Biochemist: A helical surface crowded with glutamate and aspartate is awkward to bind, because covering a carboxylate costs it water that the partner must somehow replace. That is the problem here, for a nanobody against a protein listed as Complexin-2 from Oscillospiraceae, possibly a single domain of it.

The target sequence is: MEQILDVLYNYIQENRIAYYLNGDPEYCLAGRRMDEAEEWLEANLPPEARARLERLAAARAERDFRYERALFRCGLGLGLELAGSGWLPG

The starting nanobody is: QVQLVESGGGLVQPGGSLRLSCAASGFIASLRVFAWFRQAPGKEREGVSWLFTRGGYATYVDSVKDRFTISRHNANNTVYLQMNMLKPEDTAIYYCAAARFPPVGPGPENYKYWGQGTQVTVSS

Predicted structure:
């Protein structure tokens, strides 16, 4: 049962998310800004500070993954509820 | 700066196997996707396999599905491509690529970081 939710999550990543992101130039601009900032920090921070930044990035990535996965499940669940009550007055 | 270095290419007979390695260094914790691309002589560079670092989800083009496996070893920051049941049409230069944000498509234009490539030759 949990495996089907992960399959659907991966399907969206491969097949659907690009549709929305291709139409969003702010997403691409934010990505370029992130790349520029990280490159500057890598070149200009002392080694201890670079190591701490890398740890922050890893922790943020893990937290964000869990949040994104939870958000997907909530959105799917809400969508199923709305479909099951589609005859109710608005 | 993110650096990607491929290794493991070579000459192999049809039906054989090779394992390509992509050693990643620099600020790599924020990388969202690793990918393998290949370019055969006279052809455009095409995607082969993608590994999304969140969740470890892997996907493949149909022509290599069930023959190739992409994986990542976090302890040494290395991405692998295990290539089994190799065919002459798999002959190409293989490139490792990476991006810091989810790409908007599978093509090479969506990747900022690239290795220099490693040659794979499958002789008939």
């Amino acid at each position: 049962m949990e495996q089907i939710l992960d399959v659907l999550y991966n399907y969206i990543q491969e097949n659907r998310i690009a549709y929305y992101l291709n139409g969003d130039p702010e997403y691409c601009l934010a990505g370029r800004r992130m790349d520029e900032a990280e490159e500057w920090l890598e070149a200009n921070l002392p080694p201890e500070a670079r190591a701490r930044l890398e740890r922050l990035a890893a922790a943020r990535a893990e937290r964000d993954f869990r949040y994104e996965r939870a958000l997907f499940r909530c959105g799917l669940g809400l969508g199923l509820e709305l479909a099951g009550s589609g005859w109710l007055p608005g | 700066q993110v650096q990607l270095v491929e290794s493991g290419g070579g000459l192999v007979q049809p039906g054989g196997s090779l394992r390509l390695s992509c050693a990643a260094s620099g600020f790599i914790a924020s990388l969202r996707v690793f990918a393998w691309f290949r370019q055969a002589p006279g052809k455009e560079r095409e995607g082969v396999s993608w590994l999304f670092t969140r969740g470890g989800y892997a996907t493949y083009v149909d022509s290599v599905k069930d023959r190739f496996t992409i994986s990542r070893h976090n302890a040494n920051n290395t991405v692998y491509l295990q290539m089994n049941m190799l065919k002459p049409e798999d002959t190409a230069i293989y490139y490792c690529a990476a991006a810091r944000f989810p790409p908007v498509g599978p093509g090479p234009e969506n990747y900022k970081y690239w290795g220099q490539g490693t040659q794979v030759t499958v002789s008939s």

Structural biologist: All structures and outcomes here are computed, and no experiment supports them. Numbering runs sequentially along each chain, with no antibody scheme, and every substitution is in the nanobody. The starting sequence is our working design, though it has no reliable placement on the target.

Biochemist: What does G26Y/Y57P/F101Y do?

Structural biologist: Predicted binding is reduced. The substitutions touch all three CDR loops, but the nanobody remains unplaced, so contacts cannot explain the drop.

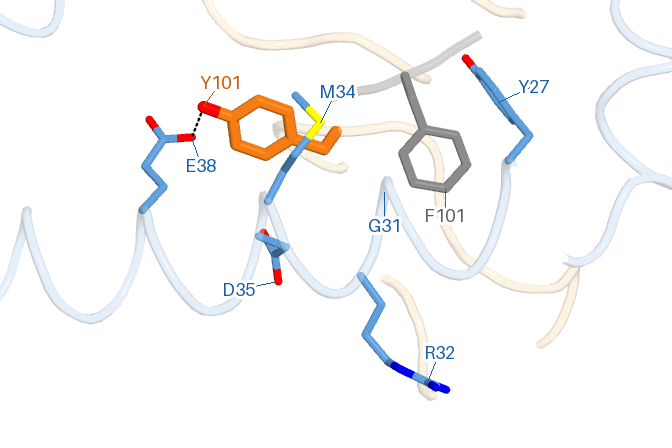
F101Y near target G31, M34 and D35, with the old side chain gray, the new one orange and target residues blue. The close-ups each come from a single predicted structure, whose polar contacts are dashed; the text follows the consensus of the predictions, so the two can differ.

Biochemist: And R32Q/F101Y/Y111M?

Structural biologist: Predicted binding is unchanged. Removing a CDR1 charge and altering two CDR3 aromatics yields no dependable binding mode.

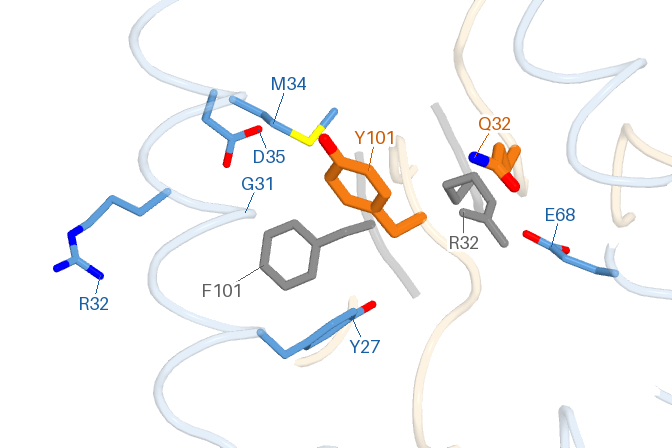
F101Y and R32Q with target M34, D35 and E68.

Biochemist: What about S30D/G55Y?

Structural biologist: It scores below the working design. An extra CDR1 carboxylate might be unwelcome on an acidic target, but without a trustworthy complex that is conjecture.

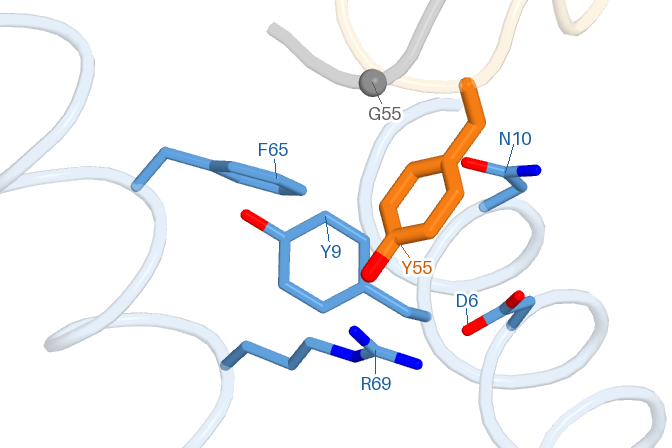
G55Y with target Y9, N10 and F65.

Biochemist: How does R32M/T59V fare?

Structural biologist: It scores about level. Two polar side chains, in CDR1 and CDR2, turn nonpolar, and the placement stays uncertain.

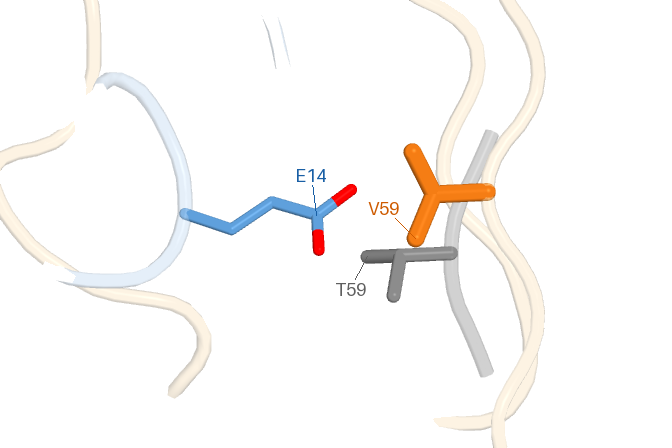
T59V with target E14.

Biochemist: Next is R54L/P102L/V104G.

Structural biologist: The calculation shows no real preference. CDR2 loses a charge and CDR3 probably loosens, but no credible interface forms.

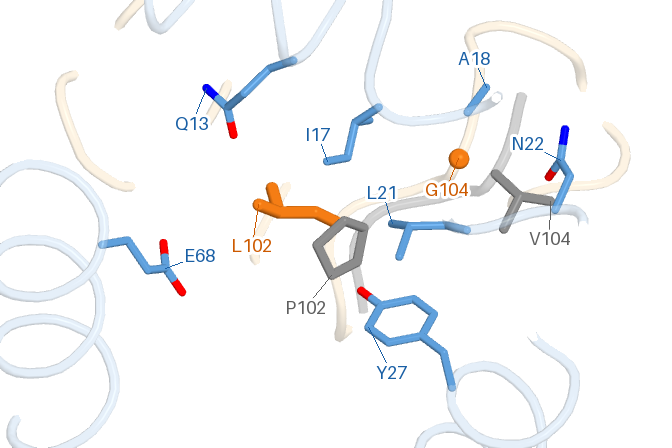
V104G and P102L with target A18, N22 and E68.

Biochemist: And R54Y/F101L?

Structural biologist: Predicted binding is again unchanged, with the nanobody still unsettled. The starting sequence remains the working design.

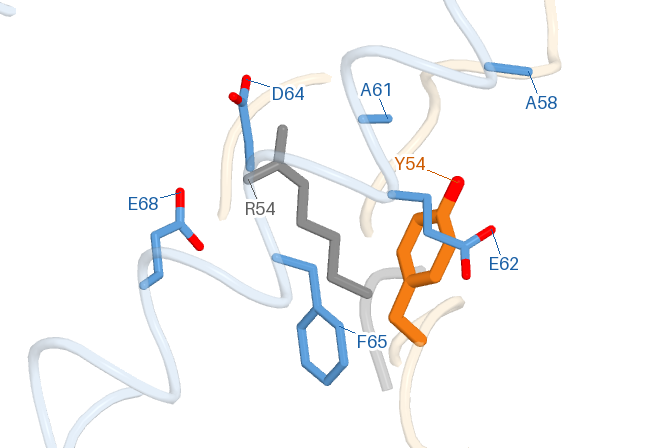
R54Y with target A61, E62 and F65.

Biochemist: What happens with Y57H/F101H?

Structural biologist: Predicted binding is improved, and a defined complex appears. In CDR2, H57 rests against target N10 and hydrogen-bonds to target E14. In CDR3, H101 lies over target G31 and M34, hydrogen-bonding to the G31 backbone and to D35. Histidine offers a compact ring with polar nitrogens, which plausibly suits this acidic surface, though neither substitution is tested alone. Both enter the working design.

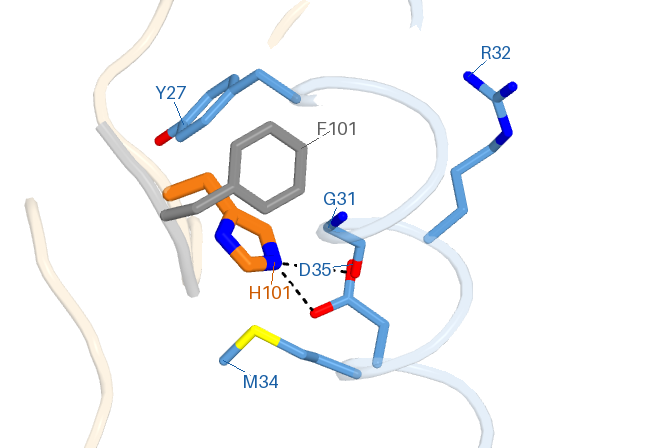
F101H with target G31, M34 and D35.

Biochemist: From there, what does S30G/F52Y/G55N do?

Structural biologist: It scores above the working design, and all three are kept. In CDR2, glycine 55 only grazed target F65, whereas N55 sits against target Y9 and F65 and hydrogen-bonds to N10 and Q13. Y52 adds target Q13 to the E14 contact that phenylalanine made. These gains seem to outweigh losing S30's hydrogen bond to target E38.

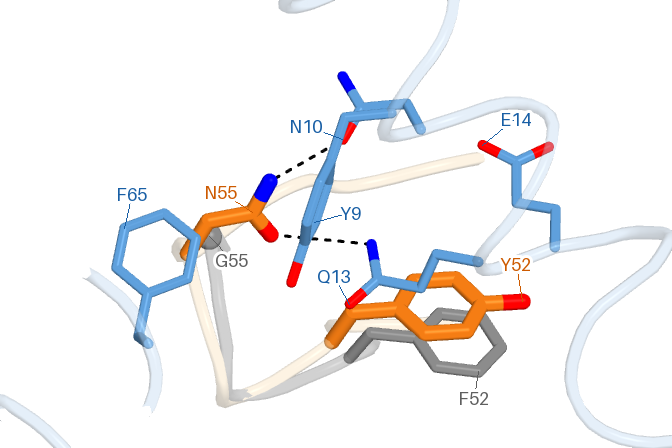
G55N and F52Y with target Y9, N10, Q13, E14 and F65.

Biochemist: What about I28L/Y52F?

Structural biologist: Predicted binding is sharply reduced, and the defined complex disappears. I28 had a backbone hydrogen bond to target E54, and Y52 touched target Q13 and E14. Phenylalanine at 52 was compatible with docking earlier, so the missing hydroxyl may not be the whole explanation.

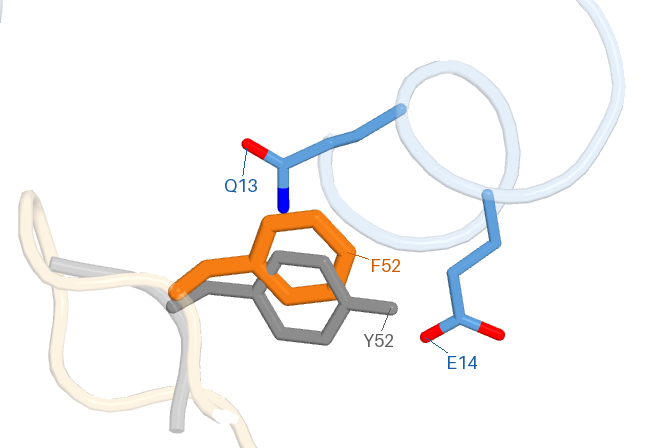
Y52F with target Q13 and E14.

Biochemist: And G26D/R54I?

Structural biologist: The calculation strongly disfavors it, and the placement is lost again. G26 lay close to target E42 and E54, where aspartate would probably be repelled. R54I also removes an arginine that touched target F65 and paired with E68. Either could contribute.

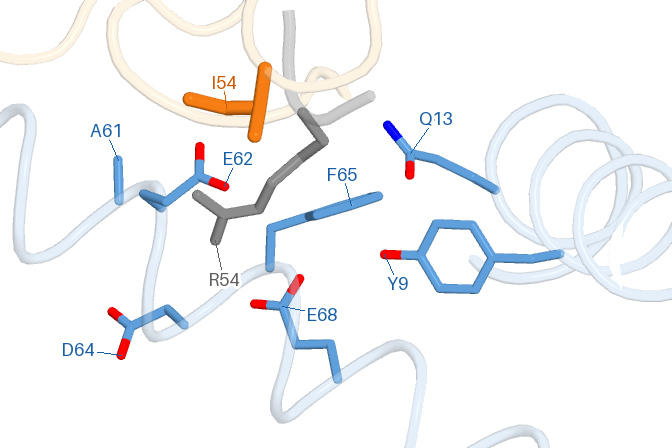
R54I with target E62, F65 and E68.

Biochemist: How does T53V/R100K/K112R come out?

Structural biologist: Predicted binding is improved, so this becomes the working design. In CDR3, K112 hardly reached target E39, while R112 forms a salt bridge with it and lies against target D35. K100 keeps arginine's salt bridge to target E38 but drops the one to D35. Position 53 makes no lasting contact either way. Better-placed positive charge may be the benefit, although contacts shift elsewhere too, with R54 losing target E68.

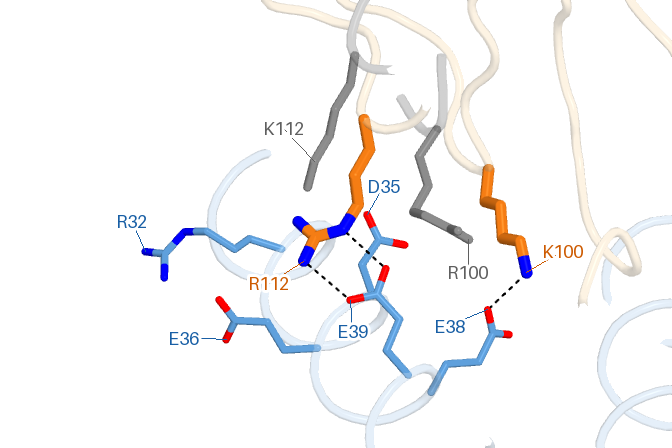
R100K and K112R with target D35, E38 and E39.

Biochemist: Next comes A29N/Y52R.

Structural biologist: It scores below the working design. A29 fitted against target E54, A57 and A58. Asparagine adds hydrogen bonds to E54, but both it and the nanobody's F27 lose A57. R52 keeps target Q13 and loses E14. The new hydrogen bonds apparently fail to repay the lost packing.

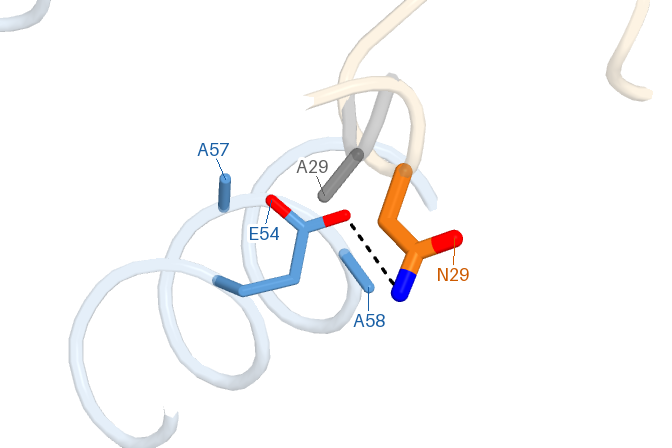
A29N with target E54, A57 and A58.

Biochemist: What of F27W/Y113W?

Structural biologist: Predicted binding is greatly reduced. F27, in CDR1, nestled among target E38, E42, L53, E54 and A57, and tryptophan retains only E38 and L53, suggesting that it is too bulky. W113 loses tyrosine's hydrogen bond to target E39, and the nanobody's R32 loses its salt bridge to target E68.

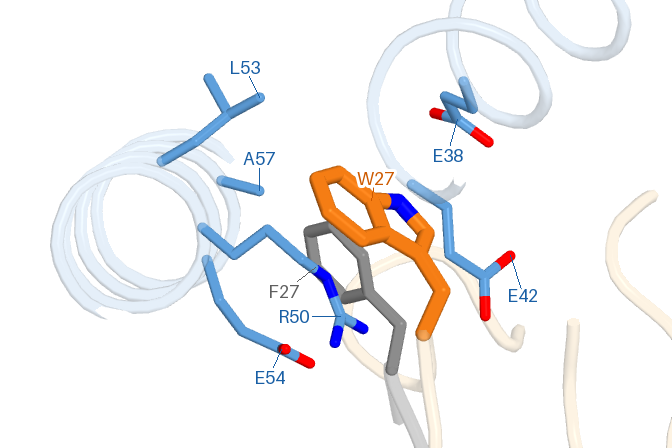
F27W with target E38, E42, L53, E54 and A57.

Biochemist: And A29Q/R54L/Y113F?

Structural biologist: The calculation disfavors it. Q29 loses target A57, as asparagine did. L54 gives up arginine's current salt bridge, to target E62, and lies against A61 and F65. F113 lacks the hydroxyl that bonded to target E39. The cost cannot be assigned to any one of them.

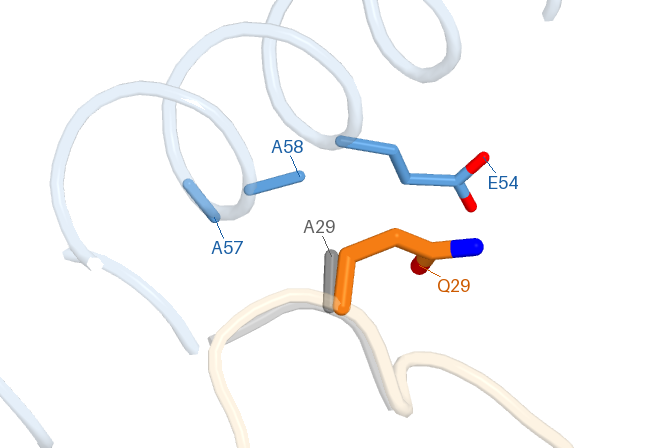
A29Q with target E54, A57 and A58.

Biochemist: What does F27D/R32G/R54Q give?

Structural biologist: It scores far below the working design, and the nanobody shifts on the target. D27 finds a salt bridge to target R50, but trades the ring's broad packing for a negative charge beside target E42 and E54. G32 loses the pairing with target E68, while Q54 exchanges target E62 for A61 and keeps F65. The CDR1 losses look the likelier cause.

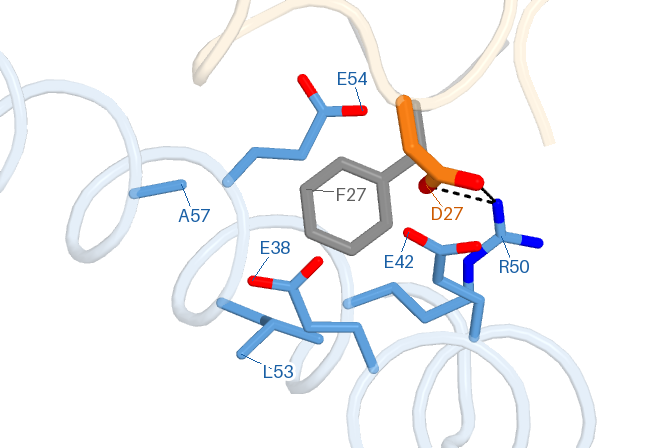
F27D with target E42, R50 and E54.

Biochemist: And R54Q/P103G/N110P?

Structural biologist: This step is favored by the calculation, and all three are carried forward. Q54 again lies against target A61 and F65, so the E62 salt bridge appears dispensable. G103 now brushes target I17, A18 and L21, and P110 brushes target N22, where neither position had a steady contact. P102 gains target E68, while V104 leaves target L21 and Y27. A rearranged CDR3 may matter as much as the glutamine.

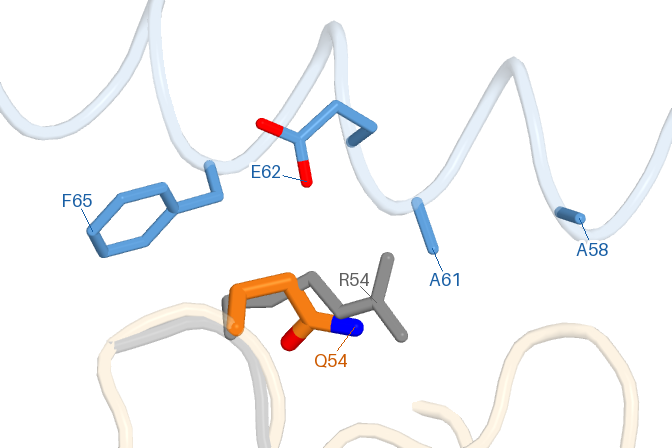
R54Q with target A61, E62 and F65.

Biochemist: How about F27Y/G30L?

Structural biologist: Predicted binding is severely reduced, with no reliable complex left. Tyrosine adds a hydroxyl to the closely surrounded F27 ring, and leucine adds bulk where G30 skimmed target A57, A58 and A61. Crowding at either position is plausible.

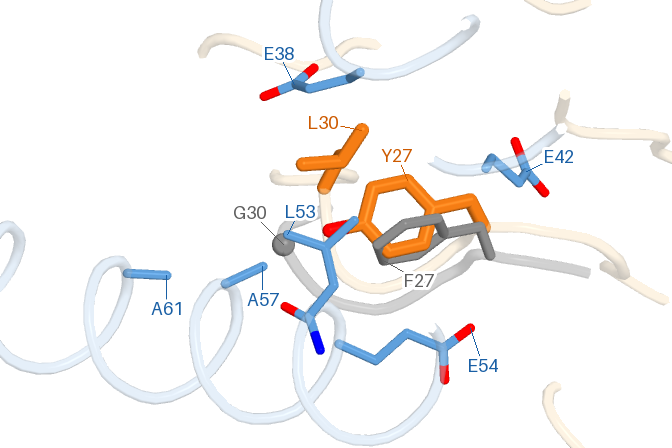
F27Y and G30L with target L53, E54, A57 and A61.

Biochemist: What does V33I/V104G do?

Structural biologist: It scores above the working design and replaces it. V104 only grazed target A18, whereas G104 makes a backbone hydrogen bond to target N22, perhaps because glycine lets CDR3 bend closer. Position 33 stays off the target, though neighboring R32 gains target A61. V104G was also in an earlier neutral step, so any benefit probably depends on context.

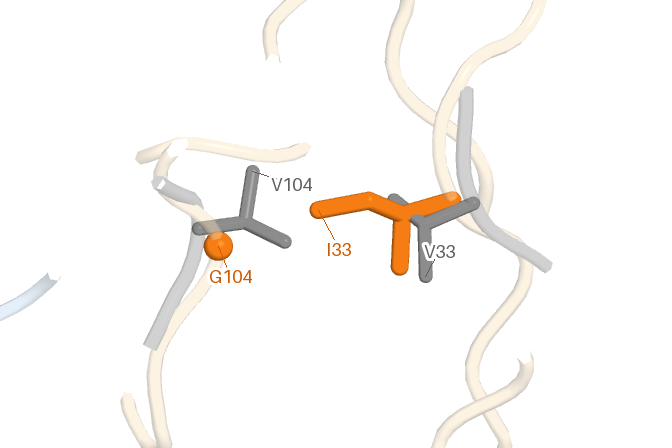
V104G and V33I, with no target residue close enough to be drawn.

Biochemist: And F34M/G56S/P102I?

Structural biologist: Predicted binding is essentially unchanged, so these are not kept. Positions 34 and 56 have no steady target contact before or after. I102 exchanges proline's contact with target E68 for one with Q13 and a backbone hydrogen bond to target Y27, apparently an even trade.

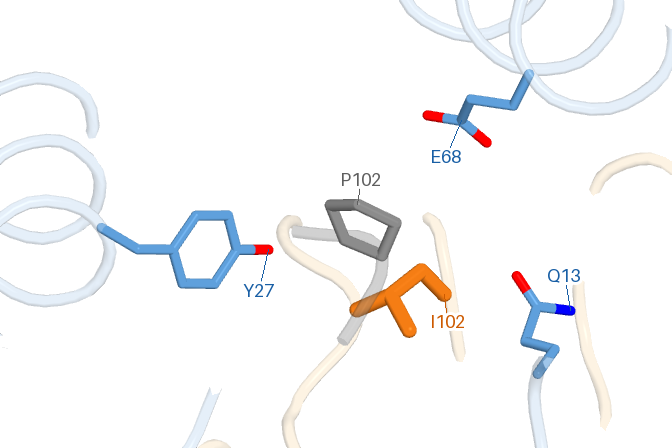
P102I with target Q13, Y27 and E68.

Biochemist: Which design is best overall?

Structural biologist: The one carrying S30G/V33I/F52Y/T53V/R54Q/G55N/Y57H/R100K/F101H/P103G/V104G/N110P/K112R. Its predicted binding is far better than the start's, and its interface is modelled with confidence.

Its sequence is: QVQLVESGGGLVQPGGSLRLSCAASGFIAGLRIFAWFRQAPGKEREGVSWLYVQNGHATYVDSVKDRFTISRHNANNTVYLQMNMLKPEDTAIYYCAAAKHPGGGPGPEPYRYWGQGTQVTVSS

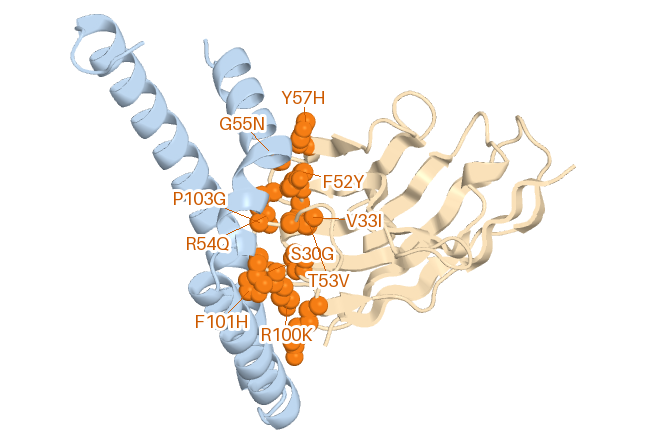
The whole final complex, with the target pale blue, the nanobody pale orange and side chains that differ from the start as orange spheres.

Biochemist: So what does this target want from a binder?

Structural biologist: The predictions favor hydrogen-bond donors and positive charges that meet particular carboxylates. In CDR3, that means H101 at target G31, M34 and D35, K100 at target E38, and R112 and Y113 at target E39, with glycine at 104 bonding through its backbone to target N22. In CDR2, they favor neutral polar side chains: Y52, N55, H57 and T59 along target N10, Q13 and E14, and Q54 against target A61 and F65. In CDR1, they favor phenylalanine at 27 against target L53 and A57, small residues at 29 and 30, and R32 paired with target E68.

Designs that add acidic residues to CDR1, enlarge positions 27, 29 or 30, or remove the Y113 hydroxyl are disfavored. Those substitutions always come with others, so each warning is an inference.